Student: The target is the chaperone NapD from Azospirillum agricola: MTATPETHISSLVIQHSPDRTEAVRAAASSIAGLDWCASENGKAVVTLVTASAGAVIDHIATLNAVPGVHTTTMVFHHYEPAD

The starting nanobody, numbered sequentially along its chain, is: QVQLQESGGGLVMTGGSLRLSCAVSGRTSSVGNVAWFRQAPGKEREFVSGMNLRFGYTYSADSVKDRFTISRDKTKNTVYLQMNSLKPEDTAVYYCAANTRKYPVLYILPSLFDYWGQGTQVTVSS

The two are predicted to dock like this:
């Protein structure tokens, strides 16, 4: 186990029912490190900053459990040493 | 701030090729992502291909991913769209767009972009 802290940056696309946008945004915004970047017609683009790759997987599971969410797809992942 | 100027459009036959250029000027070090969008008459502006300049990550719409390639020349502050195997349905005004986000985003939404060029016409004839 290394002691070096890391910062993980992920970009996600959430596909959801268009009439559920505000509810999905509210649920997503409760996730620490999530930035709601844009949303249109049932597609939302978010970025997620976490301390581990495993946290990304957990947050994807949380998003998928939100009523109205159909899929959450990670389209980019990068990590770097934390300051 | 940031200015974008497209060039390279024109008339081409089905199956032909064109290379579009997007010259980036002004505060070029702040530009994080560059993307190409297109708009055919009577249709909404649609995403074509995009690039994150820091990480080199690229993404293209499924309809063009086998035929169009986005690239850049750092020495000229220019982003290119190489368009091969052109079809009549590729006929549109092509726009270059940019934002200052540090990390890649999925580029399909025009609202992610703050800076836009004036567009260059591409016409593909049969």
């Amino acid at each position: 186990m290394t002691a070096t802290p890391e910062t993980h940056i992920s970009s996600l696309v959430i596909q959801h029912s268009p009439d559920r946008t505000e509810a999905v945004r509210a649920a997503a915004s409760s996730i620490a490190g999530l930035d709601w970047c844009a949303s249109e017609n049932g597609k939302a683009v978010v970025t997620l900053v976490t301390a581990s790759a495993g946290a990304v997987i957990d947050h994807i599971a949380t998003l998928n459990a939100v009523p109205g969410v159909h899929t959450t797809t990670m389209v980019f992942h990068h990590y770097e040493p934390a300051d | 701030q940031v200015q974008l100027q497209e060039s390279g459009g024109g008339l081409v036959m089905t199956g032909g090729s064109l290379r579009l250029s997007c010259a980036v000027s002004g505060r070029t070090s702040s530009v994080g992502n560059v993307a190409w969008f297109r708009q055919a008459p009577g249709k909404e502006r649609e995403f074509v291909s995009g690039m994150n300049l820091r990480f080199g990550y690229t993404y293209s719409a499924d309809s063009v991913k086998d035929r169009f390639t986005i690239s850049r020349d750092k020495t000229k502050n220019t982003v290119y769209l190489q368009m091969n195997s052109l079809k009549p349905e590729d006929t549109a005004v092509y726009y270059c767009a940019a934002n200052t986000r540090k990390y890649p985003v999925l580029y399909i939404l025009p609202s992610l972009f703050d800076y836009w060029g004036q567009g260059t016409q591409v016409t593909v004839s049969s």

Tutor: All structures and binding effects here are computational predictions, with no experimental measurements behind them.

Student: What does Y57F+Y103F+L106G+L109N do?

Tutor: Predicted binding is reduced, and no reliable complex emerges. In the starting nanobody, CDR2 Tyr57 hydrogen-bonds to the backbone of NapD Val75 and rests on Phe76. In CDR3, Tyr103 meets target Ile9, Leu106 covers Val13 and Val45, and Leu109 lies on Ala38 and Glu40. Losing a bonding hydroxyl and two hydrophobic leucines could be costly, but the blame cannot be divided. The start remains the working design.

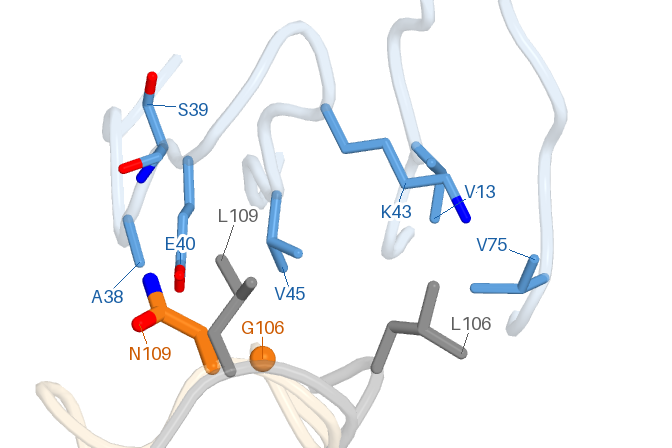
L106G and L109N are laid onto the earlier pose near target Val13, Ala38, Glu40 and Val45, with old side chains gray, new ones orange and target residues blue. In every panel, a dashed line is a polar contact in that particular model; the description keeps to bonds found in a majority of the models.

Student: What about L112E alone?

Tutor: Predicted affinity decreases. Leu112 in CDR3 sits against NapD Cys37 and Ala38, and with glutamate there the binder has no dependable placement. A carboxylate probably pays to shed its water on this nonpolar patch without finding a partner.

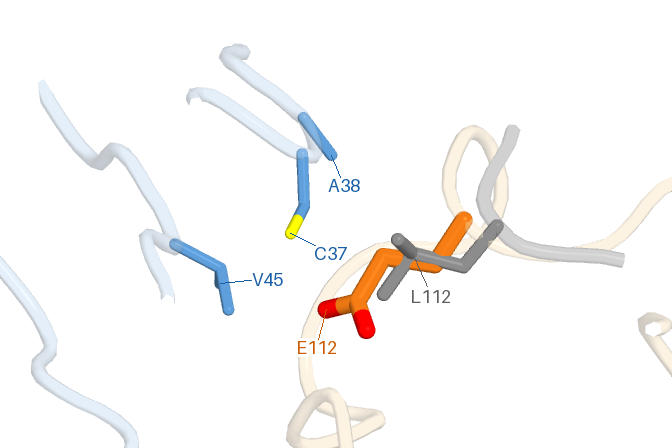
L112E is shown beside target Cys37, Ala38 and Val45.

Student: And Y57I+L109D?

Tutor: The pair is predicted to impair binding, leaving the pose uncertain. Isoleucine lacks both the ring and the hydroxyl that Tyr57 offers NapD Phe76 and Val75. Aspartate replaces the leucine next to target Glu40, where like charges may repel. Either could be responsible.

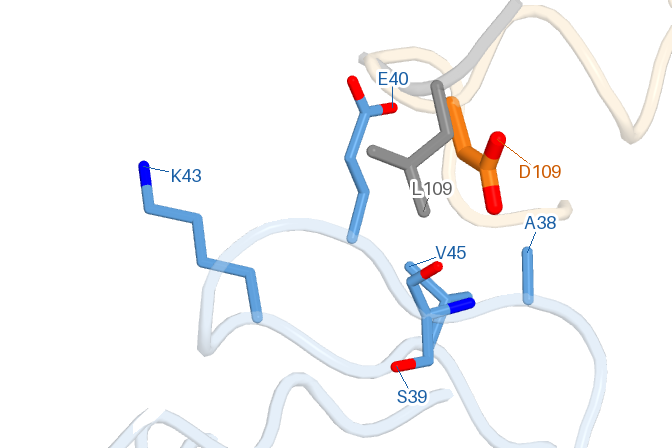
L109D is overlaid on the earlier pose near target Ala38, Glu40 and Val45.

Student: How does R54N+F55S fare in CDR2?

Tutor: Predicted binding is reduced. Binder Arg54 forms a salt bridge with NapD Glu80, while Phe55 leans on target His78. The short, neutral, polar replacements supply neither the charge nor the broad packing surface, which may be why no convincing pose remains.

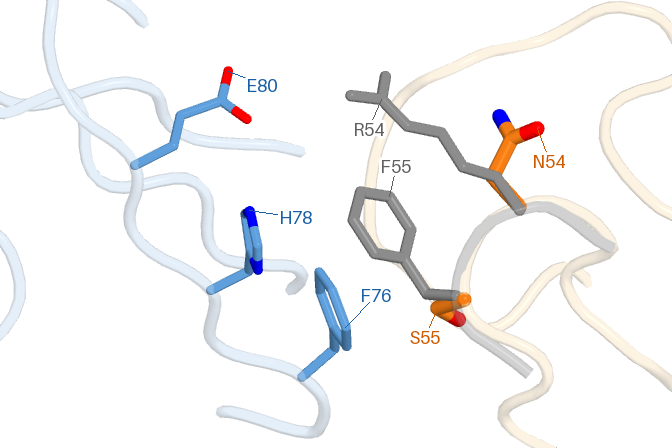
R54N and F55S are placed on the earlier pose by target Phe76, His78 and Glu80.

Student: What happens with P104R?

Tutor: Predicted affinity decreases, and the docking becomes unreliable. Pro104 in CDR3 packs against NapD Phe76, and its backbone hydrogen-bonds to Ser11. Arginine is long, flexible and charged, so it plausibly loses both the compact fit and the restraint that proline puts on the loop.

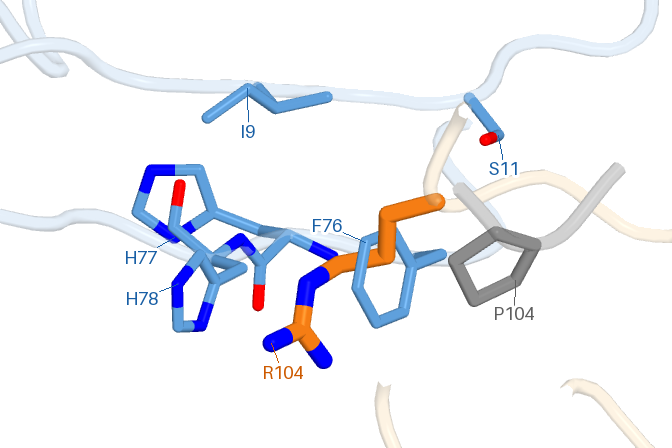
P104R is overlaid on the earlier pose near target Ile9, Ser11 and Phe76.

Student: Is F55S+L112V any different?

Tutor: It too is predicted to impair binding, with no trustworthy pose. Serine removes the binder's ring from NapD His78. Valine keeps position 112 hydrophobic but may reach Cys37 and Ala38 less well than leucine. Since they change together, valine cannot be judged alone.

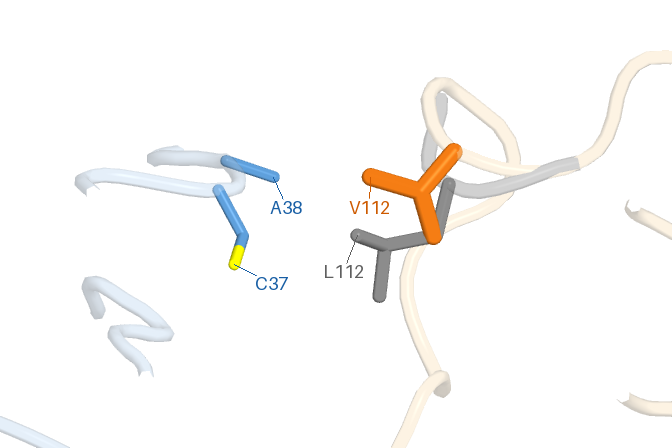
L112V is set on the earlier pose next to target Cys37 and Ala38.

Student: What comes of Y103F+I108G?

Tutor: Predicted binding is improved, and this becomes the working design. Phe103 keeps the contact with NapD Ile9 and adds Thr47 and Val49, suggesting that a ring without a hydroxyl suits this largely nonpolar surface. Ile108 only grazes target Lys43, and Gly108 makes no lasting contact. Binder Tyr107 gains packing on Val45, while Leu106 leaves Val13. Glycine might let the loop settle, though the two contributions are not separated.

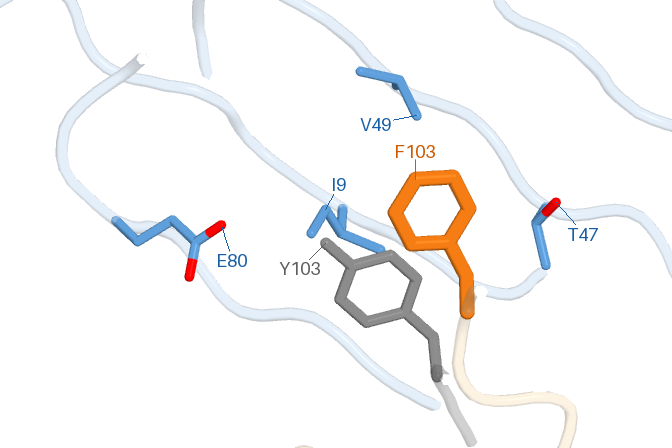
Y103F is shown with target Ile9, Thr47 and Val49.

Student: From there, what does F55Y+Y57K+R101Y+L112D do?

Tutor: Predicted affinity decreases sharply, and no credible pose survives. In the working design, Phe55 and Tyr57 both lie on NapD Phe76, and Arg101 pairs with Asp35 and hydrogen-bonds to the backbone of Cys37. Binder Leu112 covers Cys37, Ala38 and Val45. The mutations remove a salt bridge and put charges at two packing sites, so several causes are plausible.

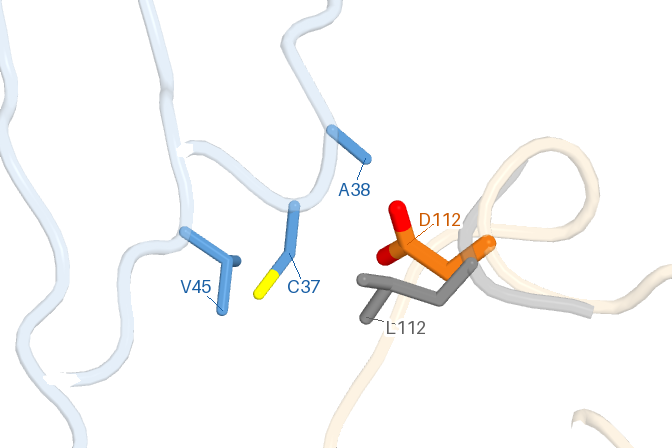
L112D is laid onto the earlier pose beside target Cys37, Ala38 and Val45.

Student: How about F55L+T100Q+V105P+Y107F?

Tutor: This set is predicted to improve binding and is carried forward. The pose shifts. Where Val105 touches NapD Cys37, Pro105 packs on Phe76 and makes a backbone hydrogen bond to Ser11. Leu55 keeps target Phe76 but gives up His78. Phe107 only brushes Val45, whereas the tyrosine packs on it and on Val13. Position 100 has no steady contact either way.

Elsewhere, binder Phe103 reaches Phe76, Tyr59 meets Val75, and framework Glu44 hydrogen-bonds to Asn41. Arg54 loses its salt bridge to target Glu80, and Arg101 its hold on Cys37. The gathering around Phe76 may outweigh those losses, but no single mutation can take the credit.

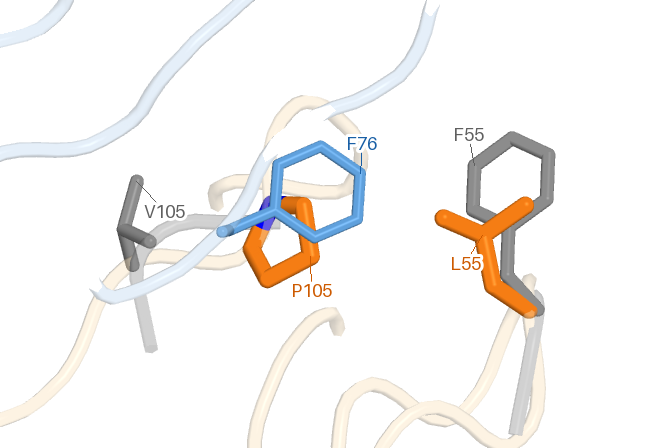
V105P and F55L are shown at target Phe76, with the old binder laid onto the new pose.

Student: What does P104F do in this design?

Tutor: Predicted binding is greatly reduced. Pro104 now nestles among NapD Ile9, Thr47 and Phe76, and the phenylalanine variant finds no dependable pose. Hydrophobicity alone seems insufficient: the larger ring may crowd the site, and the loop loses proline's constraint.

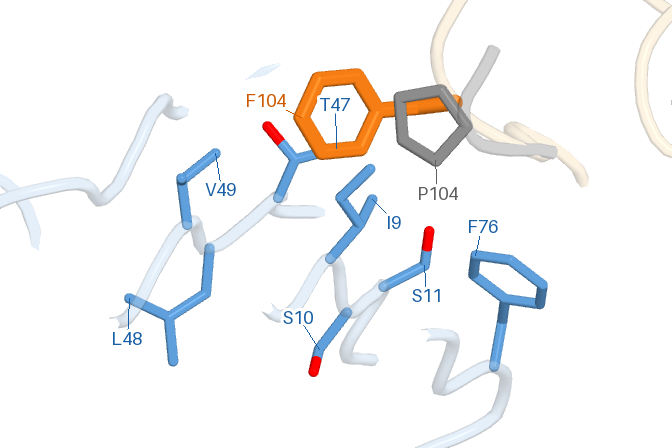
P104F is shown among target Ile9, Ser11, Thr47 and Phe76.

Student: And the smaller P104A?

Tutor: Predicted affinity again decreases steeply, with the placement unresolved. Alanine should not crowd NapD Ile9, Thr47 or Phe76, but it fills less space and frees the backbone. With arginine, phenylalanine and alanine all faring worse, the likely requirement is proline's particular shape and rigidity.

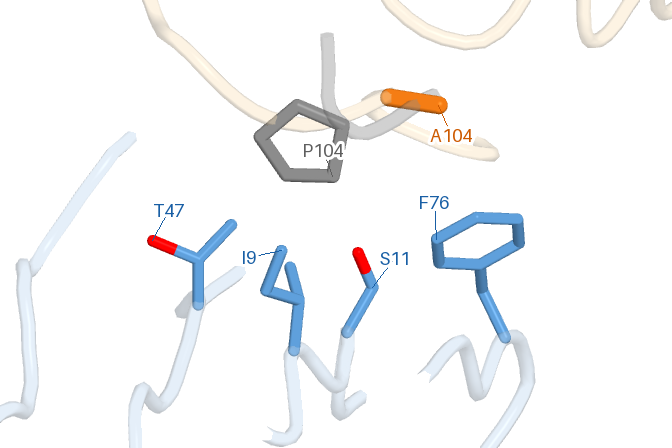
P104A is shown near target Ile9, Ser11, Thr47 and Phe76.

Student: What is the effect of P110S?

Tutor: It is predicted to impair binding. Pro110 in CDR3 rests on NapD Glu40, while serine makes no steady contact, and the pose moves. Binder Arg54 regains Glu80, Leu55 reaches His78 and Arg101 bonds to the Cys37 backbone. However, Tyr57 and Tyr59 lose their contacts with target Val75, and Glu44 loses Asn41. This proline may help hold the more favorable orientation.

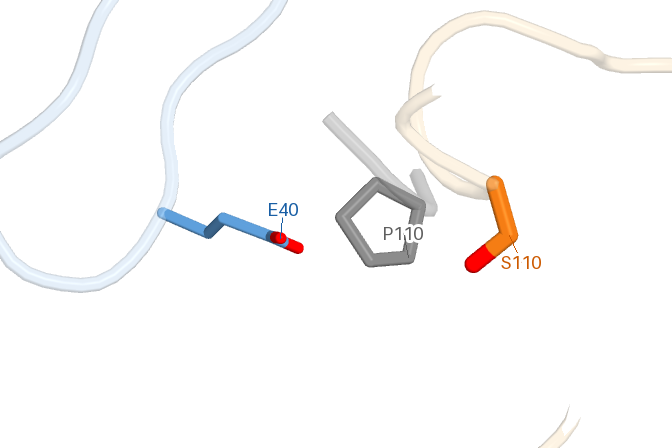
P110S is shown next to target Glu40.

Student: What about Y59W+L112S?

Tutor: Predicted binding is strongly reduced, and the complex cannot be placed with confidence. Tyr59 in CDR2 lies against NapD Val75, where tryptophan could be too bulky. Serine would leave target Cys37, Ala38 and Val45 without the cover of Leu112. That fits the other replacements at 112, although only glutamate is tested alone.

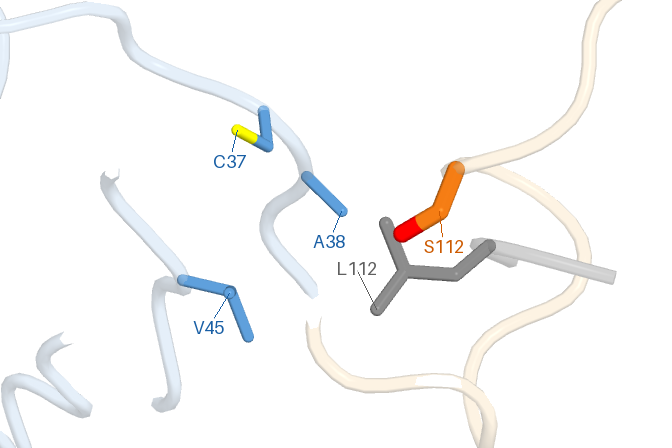
L112S is shown by target Cys37, Ala38 and Val45.

Student: Suppose the starting residues return with L55F+Q100T+F103Y+P105V?

Tutor: Predicted affinity decreases. Phe55 recovers NapD His78, but Tyr103 trades Phe76 and His78 for Val49 while keeping Ile9. Val105 merely skims target Ser11 and Val45, lacking the proline's hydrogen bond and Phe76 contact. Position 100 still makes no steady contact.

As the pose shifts, binder Pro104 takes over the bond to Ser11 and Arg101 returns to Cys37, but the Tyr57 and Tyr59 links to Val75 and the Glu44 bond to Asn41 disappear. This suggests again that the grip on Val75 and Phe76 is worth more than those gains.

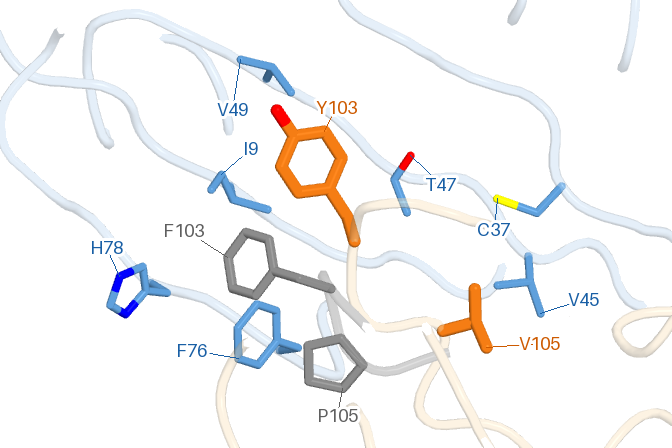
F103Y and P105V are shown with target Ile9, Val45, Val49, Phe76 and His78.

Student: How does P105V+G108I turn out?

Tutor: Predicted binding is reduced by a large margin. Val105 makes only glancing contacts with NapD Ser11, Cys37, Val45 and Thr47, and Ile108 hardly reaches Lys43, much like the glycine. Binder Phe103 loses Phe76, Tyr59 loses Val75 and Glu44 loses Asn41. New contacts from Leu55 to His78, Pro104 to Ser11 and Leu106 to Val13 do not appear to compensate. The proline and glycine may shape CDR3 together, so the pair stays.

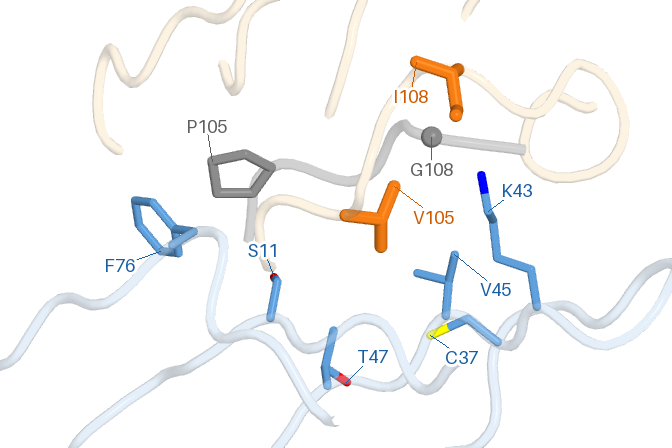
P105V and G108I are shown near target Ser11, Lys43, Val45 and Phe76.

Student: And R101Y+F107Y?

Tutor: These are predicted to impair binding severely, leaving no reliable pose. The old contacts explain little, since Arg101 only grazes NapD Asp35, Cys37 and Thr47, and Phe107 scarcely meets Val45. Tyr107 is tolerated in earlier designs and both variants with R101Y fare much worse, which casts suspicion on position 101 without proving it.

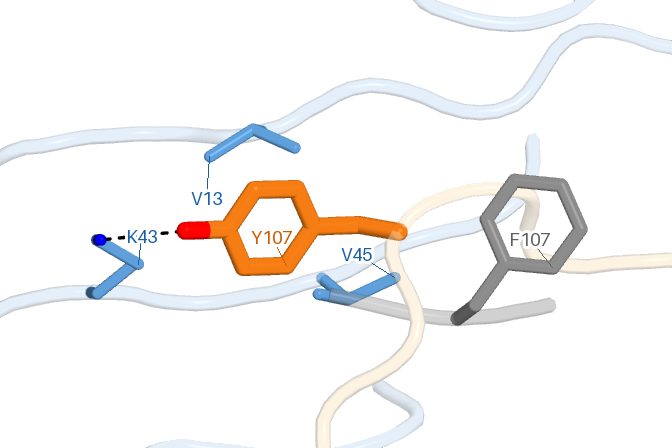
F107Y is shown near target Val13, Lys43 and Val45.

Student: What does F113Y do?

Tutor: Predicted affinity increases substantially, and this becomes the working design. Neither residue at this CDR3 position makes steady contact with NapD. Binder Phe107 gains packing on target Val75, while Leu109 loses Ala44 and Ser111 loses its hydrogen bonds to Glu40. Those changes do not clearly explain so large a gain; the added hydroxyl may act indirectly through the loop's shape.

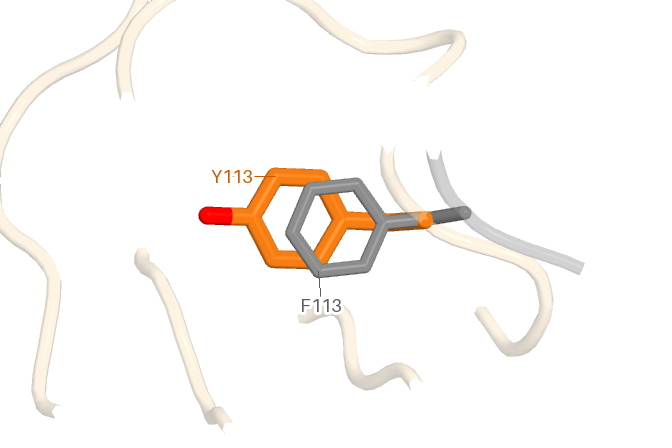
F113Y is shown with no target residue close enough to be drawn.

Student: Which design comes out best overall?

Tutor: The one carrying F55L+T100Q+Y103F+V105P+Y107F+I108G+F113Y. Its predicted binding is greatly improved over the start, and its interface is modelled with confidence.

Its sequence is: QVQLQESGGGLVMTGGSLRLSCAVSGRTSSVGNVAWFRQAPGKEREFVSGMNLRLGYTYSADSVKDRFTISRDKTKNTVYLQMNSLKPEDTAVYYCAANQRKFPPLFGLPSLYDYWGQGTQVTVSS

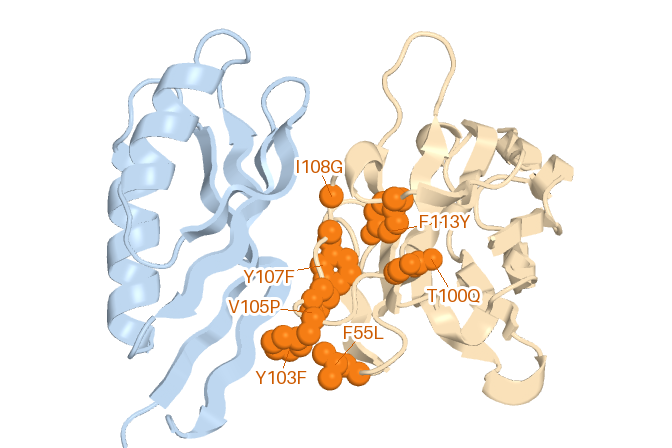
The whole final complex is shown with the target pale blue, the binder pale orange and side chains that differ from the start as orange spheres.

Student: So what does NapD want from a binder?

Tutor: The predictions favor nonpolar and aromatic cover over its strands, centered on Phe76. Binder Leu55, Tyr57, Phe103, Pro104 and Pro105 surround that ring, with Phe103 and Pro104 also covering Ile9. Target Val75 takes packing from Tyr59 and Phe107 and a backbone hydrogen bond from Tyr57, while Ser11 bonds to the backbone of Pro105. Binder leucines at 106, 109 and 112 cover a second patch around Cys37, Ala38 and Val45.

They also favor residues that seem to shape CDR3: prolines at 104, 105 and 110, tyrosine at 113 and, less certainly, glycine at 108. The clearest things to avoid are replacing Pro104, putting serine at 110 and putting a negative charge at 112. Combinations that make the other packing positions polar or charged, or place tyrosine at 101, are also disfavored. The salt bridge to target Glu80 appears expendable when the binder holds Val75 and Phe76 well.